An arginine sat among the exposed hydrophobic side chains of a helical surface, offering a binder both a positive charge and a long aliphatic stem. The surface belonged to a 14-3-3 domain-containing protein from Rotaria sordida, and the binder was a 120-residue nanobody. Every structure and every effect on binding described here came from computation, not experiment.

The target sequence was: MPAAHPIRLGQALGFATFYYEILNARELACHLAKEAFDDALAELDTLNEDSYKDSISLMQLLRDNLTLWTNDAFNNNDVNQLEEH

The starting nanobody was: QVQLQESGGGSVQAGGSLRLSCVASGSISGIYIMDWYRQAPGKQRELVAGIFSRGITNYGDFVKGRFTISRDNAKNTVYLQMDSLKPEDTAVYYCAAFVETPTGLPYDYWGHGTQVTVSS

Predicted complex (target, then binder):
């Protein structure tokens, strides 16, 4: 299955999101999402017209998550995350 | 740090044309995607058009062939040619770019937006 295929991108998005949201494995989530994005970008022009619209949409979701997760890394301040009980 | 600077917005009568430009500058190792989004008052921001580094384009459904995105890689500049403009195209248009920085982490940068107003 090509790297840019929507099913493969959807699985990669799901795995990266699970690592980020559930396992709190931020760096792994970013690596998984970036790898999927880069691989898809290299093969995007090989998809048929029926699939490529869906693939672009999923790549946009990977992009959005990567920016959000990267921004959290830059602005994360452990002192500011101390919570009162 | 990357900065995006939009230009070309303004007022035009329905049926008219405008050409928006957006220049990316700063510490750029490569640009994966450059896009135009728009947001009208009381509405959610929506994708107008995007162009990937390999030249593949994507358009919002409402565009219906009226707009054309293009890119000048040498100048890190993206253009949006907007033809057959309608009053419902009135919005603030934002440039965005998904960029590879020298640290290797990709990041999404946004411009401040440029107003487009289409009158009847």
């Amino acid at each position: 299955m090509p790297a840019a295929h929507p099913i493969r991108l959807g699985q990669a998005l799901g795995f990266a999101t699970f690592y980020y949201e559930i396992l709190n494995a931020r760096e792994l989530a970013c690596h998984l999402a970036k790898e999927a994005f880069d691989d898809a970008l290299a093969e995007l022009d090989t998809l048929n017209e029926d699939s490529y619209k869906d693939s672009i949409s999923l790549m946009q979701l990977l992009r959005d998550n990567l920016t959000l997760w990267t921004n959290d890394a830059f602005n994360n301040n452990d002192v500011n995350q101390l919570e009162e009980h | 740090q990357v900065q995006l600077q939009e230009s070309g917005g303004g007022s035009v009568q329905a049926g008219g044309s405008l050409r928006l430009s957006c220049v990316a500058s700063g510490s750029i190792s490569g640009i994966y995607i450059m896009d135009w989004y728009r947001q009208a008052p009381g509405k959610q921001r929506e994708l107008v058009a995007g162009i990937f580094s390999r030249g593949i384009t994507n358009y919002g459904d409402f565009v219906k062939g009226r707009f054309t995105i293009s890119r000048d890689n040498a100048k890190n500049t993206v253009y949006l040619q907007m033809d057959s403009l309608k009053p419902e195209d009135t919005a603030v248009y934002y440039c965005a770019a998904f960029v590879e920085t020298p640290t290797g982490l990709p990041y999404d940068y946004w411009g401040h937006g440029t107003q487009v107003t289409v009158s009847s």

Numbering runs sequentially along each chain and follows no antibody scheme. At the outset, the target's Arg63 formed salt bridges with the binder's Asp35 and Asp108. CDR2 covered the target's Leu41, Leu44, Ile56 and Met59, while CDR3 reached from Lys34 to Leu66, Thr70 and Asn71. Each mutant was built on, and compared with, the parent, meaning the best design up to that point.

Against the parent, p.Arg54Trp was predicted to leave the nanobody a poorer binder. This CDR2 arginine had rested against the target's Ala42, and the mutant could not be placed reliably. A rigid, uncharged indole may have been ill suited to a spot near the target's acidic Asp45.

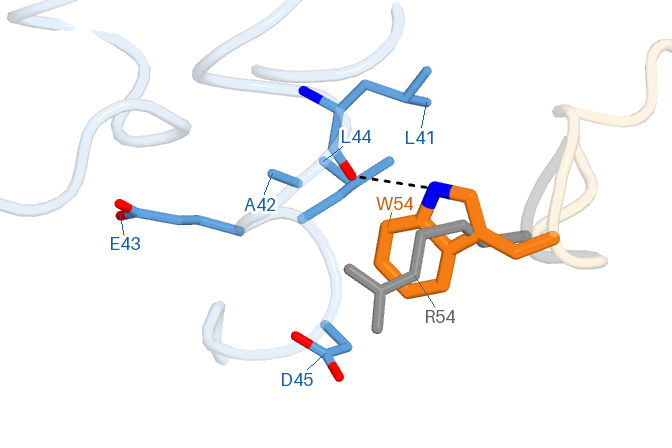
The p.Arg54Trp swap near the target's Leu41, Ala42 and Asp45, with the old side chain gray, the new one orange and target residues blue. These views use one predicted model apiece and draw its polar contacts as dashes; the text counts only contacts that most of the models share.

With p.Pro106Gly, the modelled association seemed to deteriorate. The CDR3 proline had lain against the target's Lys34 and Leu66, and no dependable pose emerged without it. Glycine removes both a packing surface and a restraint on the backbone, and either loss could have mattered.

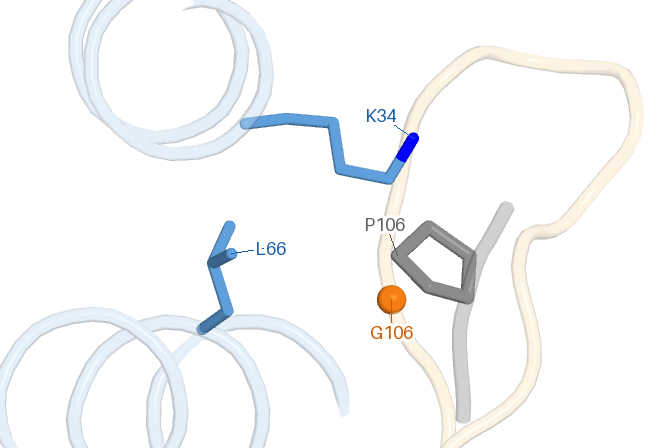
The p.Pro106Gly swap with the target's Lys34 and Leu66.

The p.Phe98Trp mutant was a much weaker predicted hit than the parent. In CDR3, Phe98 had sat among the target's Phe37, Arg63 and Leu66. The mutant's position on the target was uncertain, but the larger ring plausibly did not fit that space.

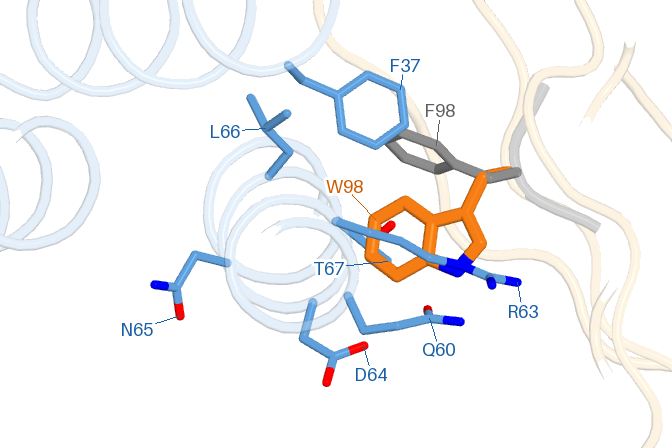
The p.Phe98Trp swap laid onto the parent's pose, with the target's Phe37, Arg63 and Leu66.

A smaller side chain there, p.Phe98Leu, was predicted to make a far poorer binder, again without a trustworthy pose. Leucine is hydrophobic too, but it lacks the flat aromatic face that probably suited the target's Phe37 and Arg63.

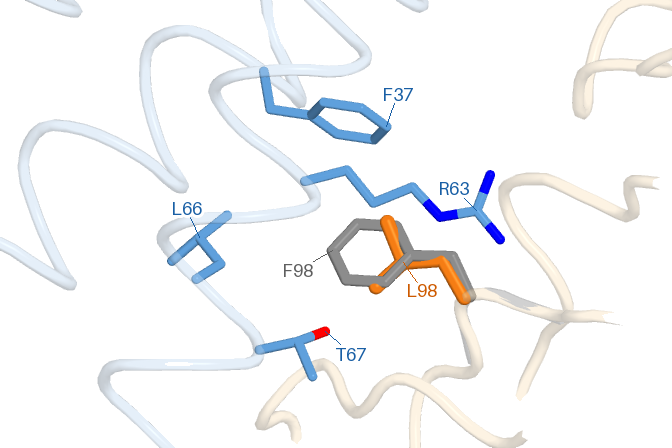
The p.Phe98Leu swap laid onto the parent's pose, with the target's Phe37, Arg63 and Leu66.

With p.Phe98Tyr, the computed association seemed to worsen, though less severely, and the docking was again unresolved. Tyrosine keeps the ring but adds a hydroxyl, which may have been awkward to bury. Together, these swaps suggested a site sensitive to size, shape and polarity.

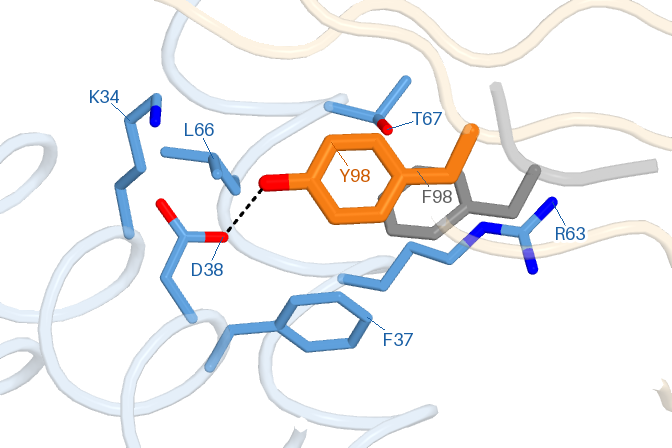
The p.Phe98Tyr swap with the target's Phe37, Asp38, Arg63 and Leu66.

The p.Ser53Thr mutant came out as a predicted hit comparable to the parent. The CDR2 serine had only grazed the target's Leu41, whereas threonine, with its extra methyl, packed against it. That contact brought no evident gain, and serine stayed.

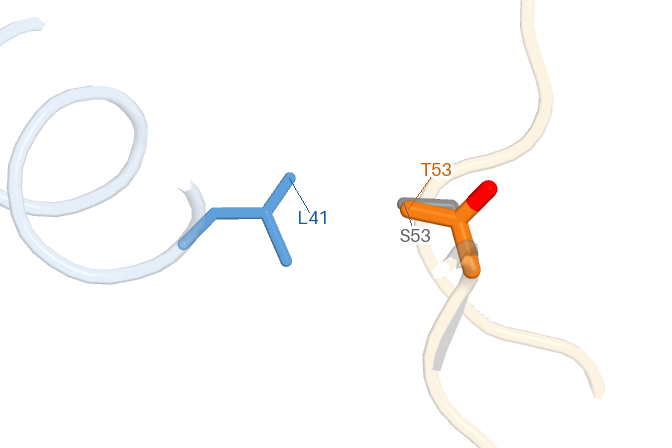
The p.Ser53Thr swap with the target's Leu41.

Against the parent, p.Ser53Ile/p.Phe98Trp/p.Pro106Ala was predicted to give a much poorer binder. It enlarged the side chain beside the target's Leu41 and altered both CDR3 residues that touched Leu66, leaving no credible pose. The tryptophan had been very costly alone, so little could be concluded about its companions.

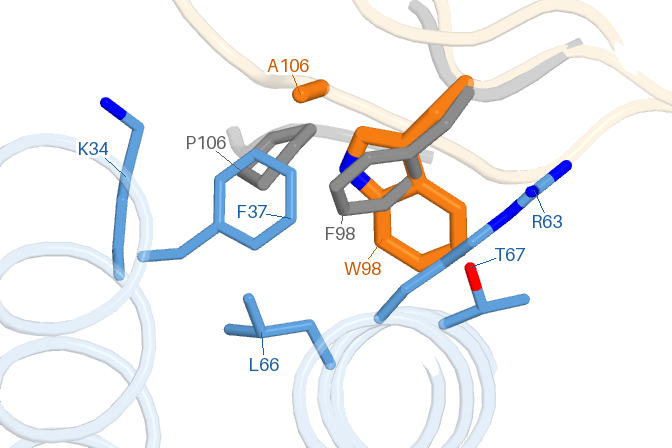
The p.Phe98Trp/p.Pro106Ala swaps laid onto the parent's pose, with the target's Lys34, Phe37, Arg63 and Leu66.

With p.Glu100Pro, the modelled association seemed to deteriorate sharply. The CDR3 glutamate had formed a salt bridge with the target's Lys34, and the mutant found no convincing placement. Proline removes the charge and restricts the backbone, so a distorted loop was as plausible a cause as the lost bridge.

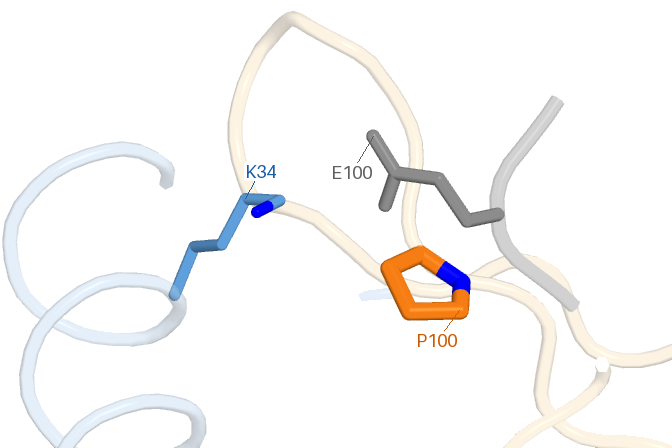
The p.Glu100Pro swap laid onto the parent's pose, with the target's Lys34.

The p.Phe52Trp mutant was a stronger predicted hit and became the parent. In CDR2, phenylalanine had covered the target's Leu41, Leu44, Ile56 and Met59. Tryptophan gave up Leu44, kept the others and reached Phe37, so this broad hydrophobic patch apparently had room for a wider ring. In CDR3, Tyr107 also gained packing against the target's Thr67, and Asp108 against Arg63.

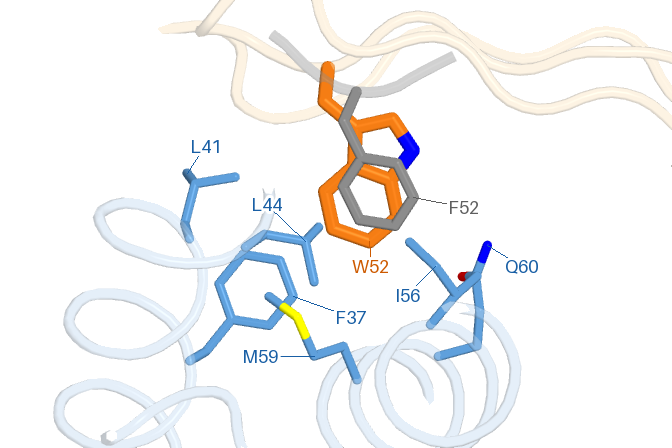
The p.Phe52Trp swap with the target's Phe37, Leu41, Leu44, Ile56 and Met59.

Against this new parent, p.Tyr32Lys was predicted to yield a poorer binder. The CDR1 tyrosine had hydrogen-bonded to the target's Lys34 and Asp38 while lying against Phe37 and Leu41. Lysine kept only Leu41, and the nanobody shifted. Its Phe98 lost the target's Leu66, and its Tyr107 lost Thr67 and Thr70, suggesting that in this background the ring helped seat the whole binder.

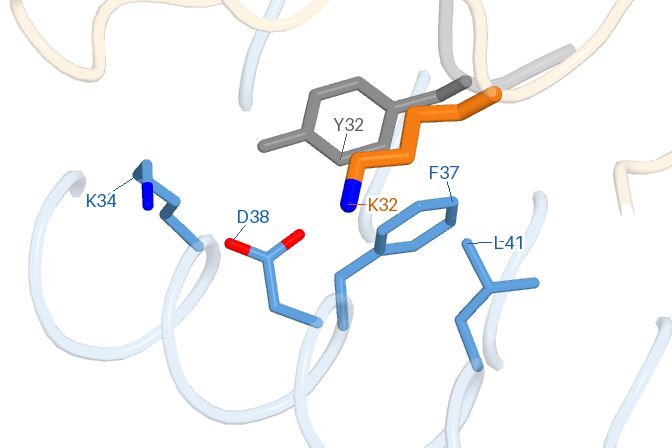
The p.Tyr32Lys swap with the target's Lys34, Phe37, Asp38 and Leu41.

With p.Ile33Thr/p.Asp35Asn/p.Pro106Lys, the computed association seemed to fall off steeply, and no reliable pose remained. In CDR1, Ile33 had packed against the target's Arg63, and Asp35 had paired with its charge. The swaps made the former more polar, neutralized the latter and put a positive charge where proline had met the target's Lys34. Any of these could have been responsible.

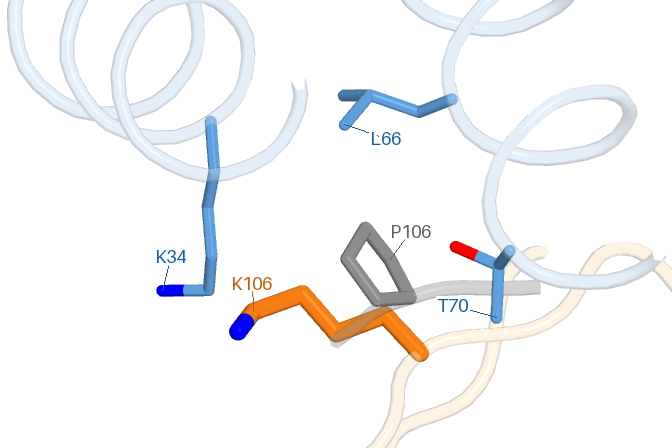
The p.Pro106Lys swap laid onto the parent's pose, with the target's Lys34, Leu66 and Thr70.

The single mutant p.Pro106Ala was a far weaker predicted hit and could not be docked with any certainty. In this parent, the proline touched the target's Lys34 and Leu66 and made a backbone hydrogen bond to Thr70. Since neither glycine nor alanine could stand in for it, the ring itself probably mattered, for packing or for loop shape.

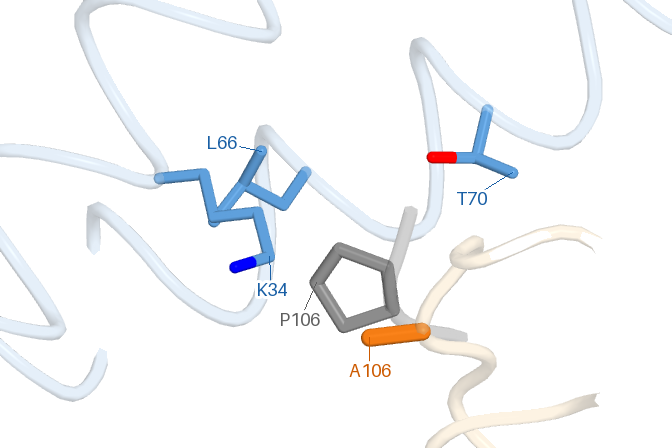
The p.Pro106Ala swap laid onto the parent's pose, with the target's Lys34, Leu66 and Thr70.

Against the parent, p.Ile33Ala was predicted to leave a poorer binder. Isoleucine had packed against the target's Arg63, which alanine scarcely reached. The neighbouring Tyr32 also lost its hydrogen bond to the target's Asp38, and new packing between the binder's Asn58 and the target's Ile56 did not compensate. The isoleucine's bulk may have supported this part of CDR1.

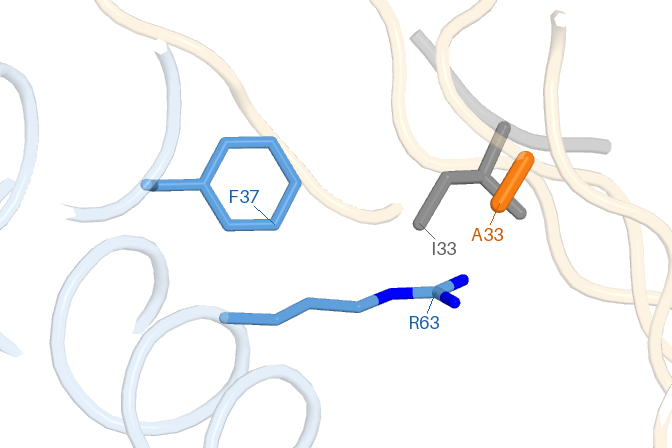
The p.Ile33Ala swap with the target's Phe37 and Arg63.

With p.Ala97Lys, the modelled association seemed to deteriorate greatly, leaving the pose undetermined. Ala97, at the base of CDR3, had only brushed the target's Arg63. A long, positive side chain there could have repelled the arginine or crowded the nanobody's own structure.

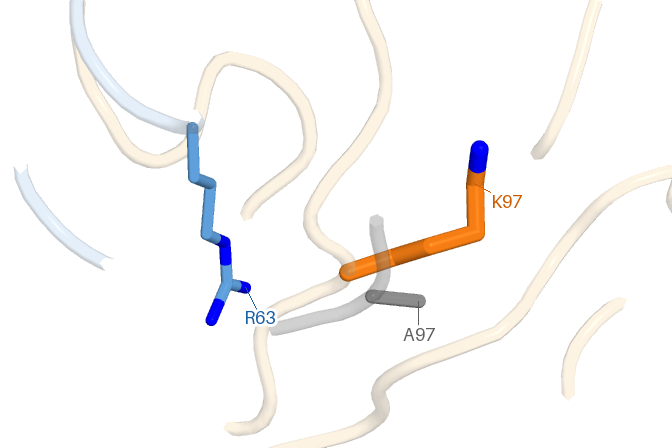
The p.Ala97Lys swap laid onto the parent's pose, with the target's Arg63.

The p.Leu105Ile mutant was a stronger predicted hit and was carried forward. In the parent, this CDR3 leucine had packed against the target's Cys30, and isoleucine extended the contact to His31 and Lys34. Moving the branch closer to the backbone apparently gave a better fit along that helix with little change in hydrophobicity.

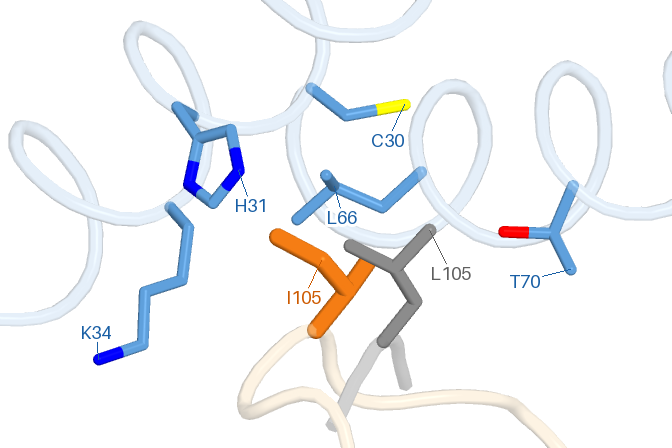
The p.Leu105Ile swap with the target's Cys30, His31 and Lys34.

Against that parent, p.Asp35Glu/p.Ala97Val/p.Phe98Thr was predicted to produce a poorer binder, which adopted a different pose. Glu35 kept the salt bridge to the target's Arg63, while Val97 made no consistent contact. Thr98 hydrogen-bonded to Arg63 in place of the phenylalanine's packing against Phe37, Arg63 and Leu66. Losing the ring was a plausible cause, though the swaps were not separated.

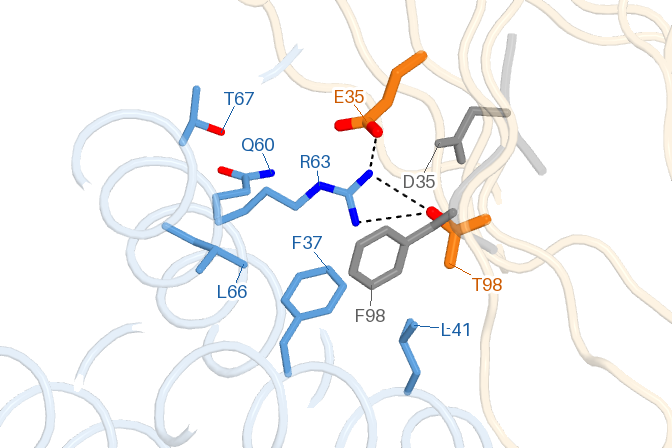
The p.Asp35Glu/p.Phe98Thr swaps with the target's Phe37, Arg63 and Leu66.

With p.Ile56Ser, the computed association seemed to weaken drastically, and no firm placement was found. The binder's Ile56, in CDR2, had nestled against the target's Leu44 and Tyr52. A small, polar serine would presumably have left that hydrophobic surface uncovered.

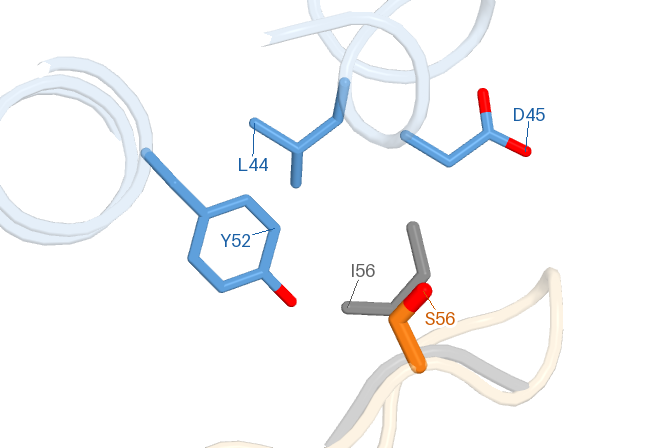
The p.Ile56Ser swap laid onto the parent's pose, with the target's Leu44, Asp45 and Tyr52.

The p.Tyr32Lys/p.Ser53Gly/p.Asp108Tyr mutant was a far stronger predicted hit and became the parent. In CDR3, Asp108 had formed a salt bridge with the target's Arg63 but also lay close to the like-charged Asp64. Tyrosine removed that conflict and hydrogen-bonded to Arg63, retaining the packing against Arg63 and Thr67 and the backbone hydrogen bond to Thr67. Lys32 this time kept the target's Phe37 and Leu41 and made a salt bridge with Asp38, despite lying near Lys34. Gly53, like serine, hardly met Leu41.

Some packing was lost, between the binder's Ile33 and the target's Arg63, between Ile105 and His31, and between Pro106 and Leu66. Relief of the repulsion at Asp64 was an attractive explanation for the gain, but no mutant isolated it. The lysine had been unfavorable alone in an earlier parent, so it either depended on its new background or was outweighed by the other swaps.

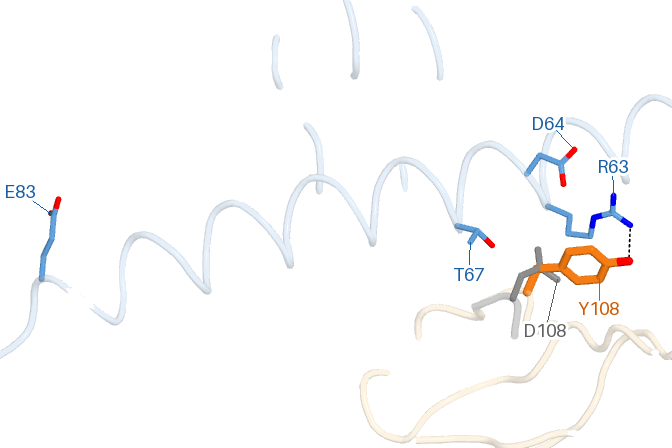
The p.Asp108Tyr swap with the target's Arg63, Asp64 and Thr67.

Against this parent, p.Ile33Val/p.Arg54Lys/p.Ile56Ser was predicted to leave a much poorer binder, with no dependable pose. Ile33 had packed against the target's Phe37, Arg54 had bonded to the Ala42 backbone and Asp45, and the binder's Ile56 had covered Leu44, Asp45 and Tyr52. The serine had already been very costly alone, so the two conservative swaps could not be judged.

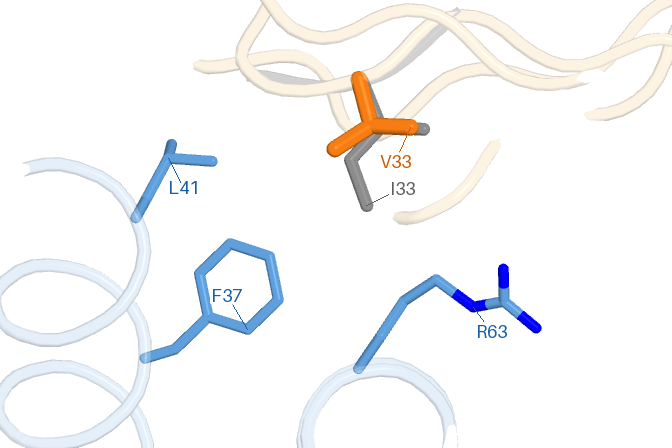
The p.Ile33Val swap laid onto the parent's pose, with the target's Phe37, Leu41 and Arg63.

The best design overall carried p.Tyr32Lys/p.Phe52Trp/p.Ser53Gly/p.Leu105Ile/p.Asp108Tyr. It was predicted to bind far better than the starting nanobody, through a confidently modelled interface.

Its sequence was: QVQLQESGGGSVQAGGSLRLSCVASGSISGIKIMDWYRQAPGKQRELVAGIWGRGITNYGDFVKGRFTISRDNAKNTVYLQMDSLKPEDTAVYYCAAFVETPTGIPYYYWGHGTQVTVSS

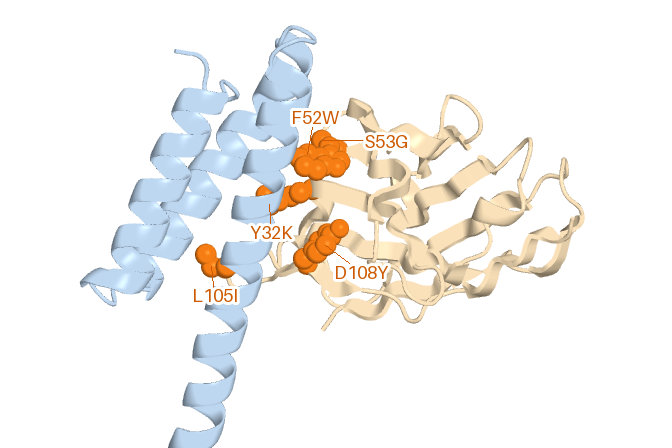
The final complex, with the target pale blue, the binder pale orange and the side chains that differ from the start as orange spheres.

The predictions favored a binder that surrounded the target's Arg63, with Asp35 supplying a countercharge, framework Tyr37 and CDR3 Tyr108 supplying hydrogen bonds, and phenylalanine at 98 packing between it, Phe37 and Leu66. Over the target's Leu41, Ile56 and Met59 they favored tryptophan at binder position 52, with isoleucine at 56 covering Leu44 and Tyr52 and arginine at 54 reaching Asp45. They also favored the bulk of isoleucine at 33 and, in CDR3, isoleucine at 105 and proline at 106, next to the Tyr107 that met the target's Thr67, Thr70 and Asn71. Lysine at 32, glycine at 53 and a neutral aromatic at 108 were supported only as a set.

The predictions argued against replacing the binder's Phe98 or Pro106, putting small side chains at 33 or 56, or introducing tryptophan at 54, lysine at 97 or proline at 100. An acidic side chain close to the target's Asp64 was also suspect, even when it paired with Arg63.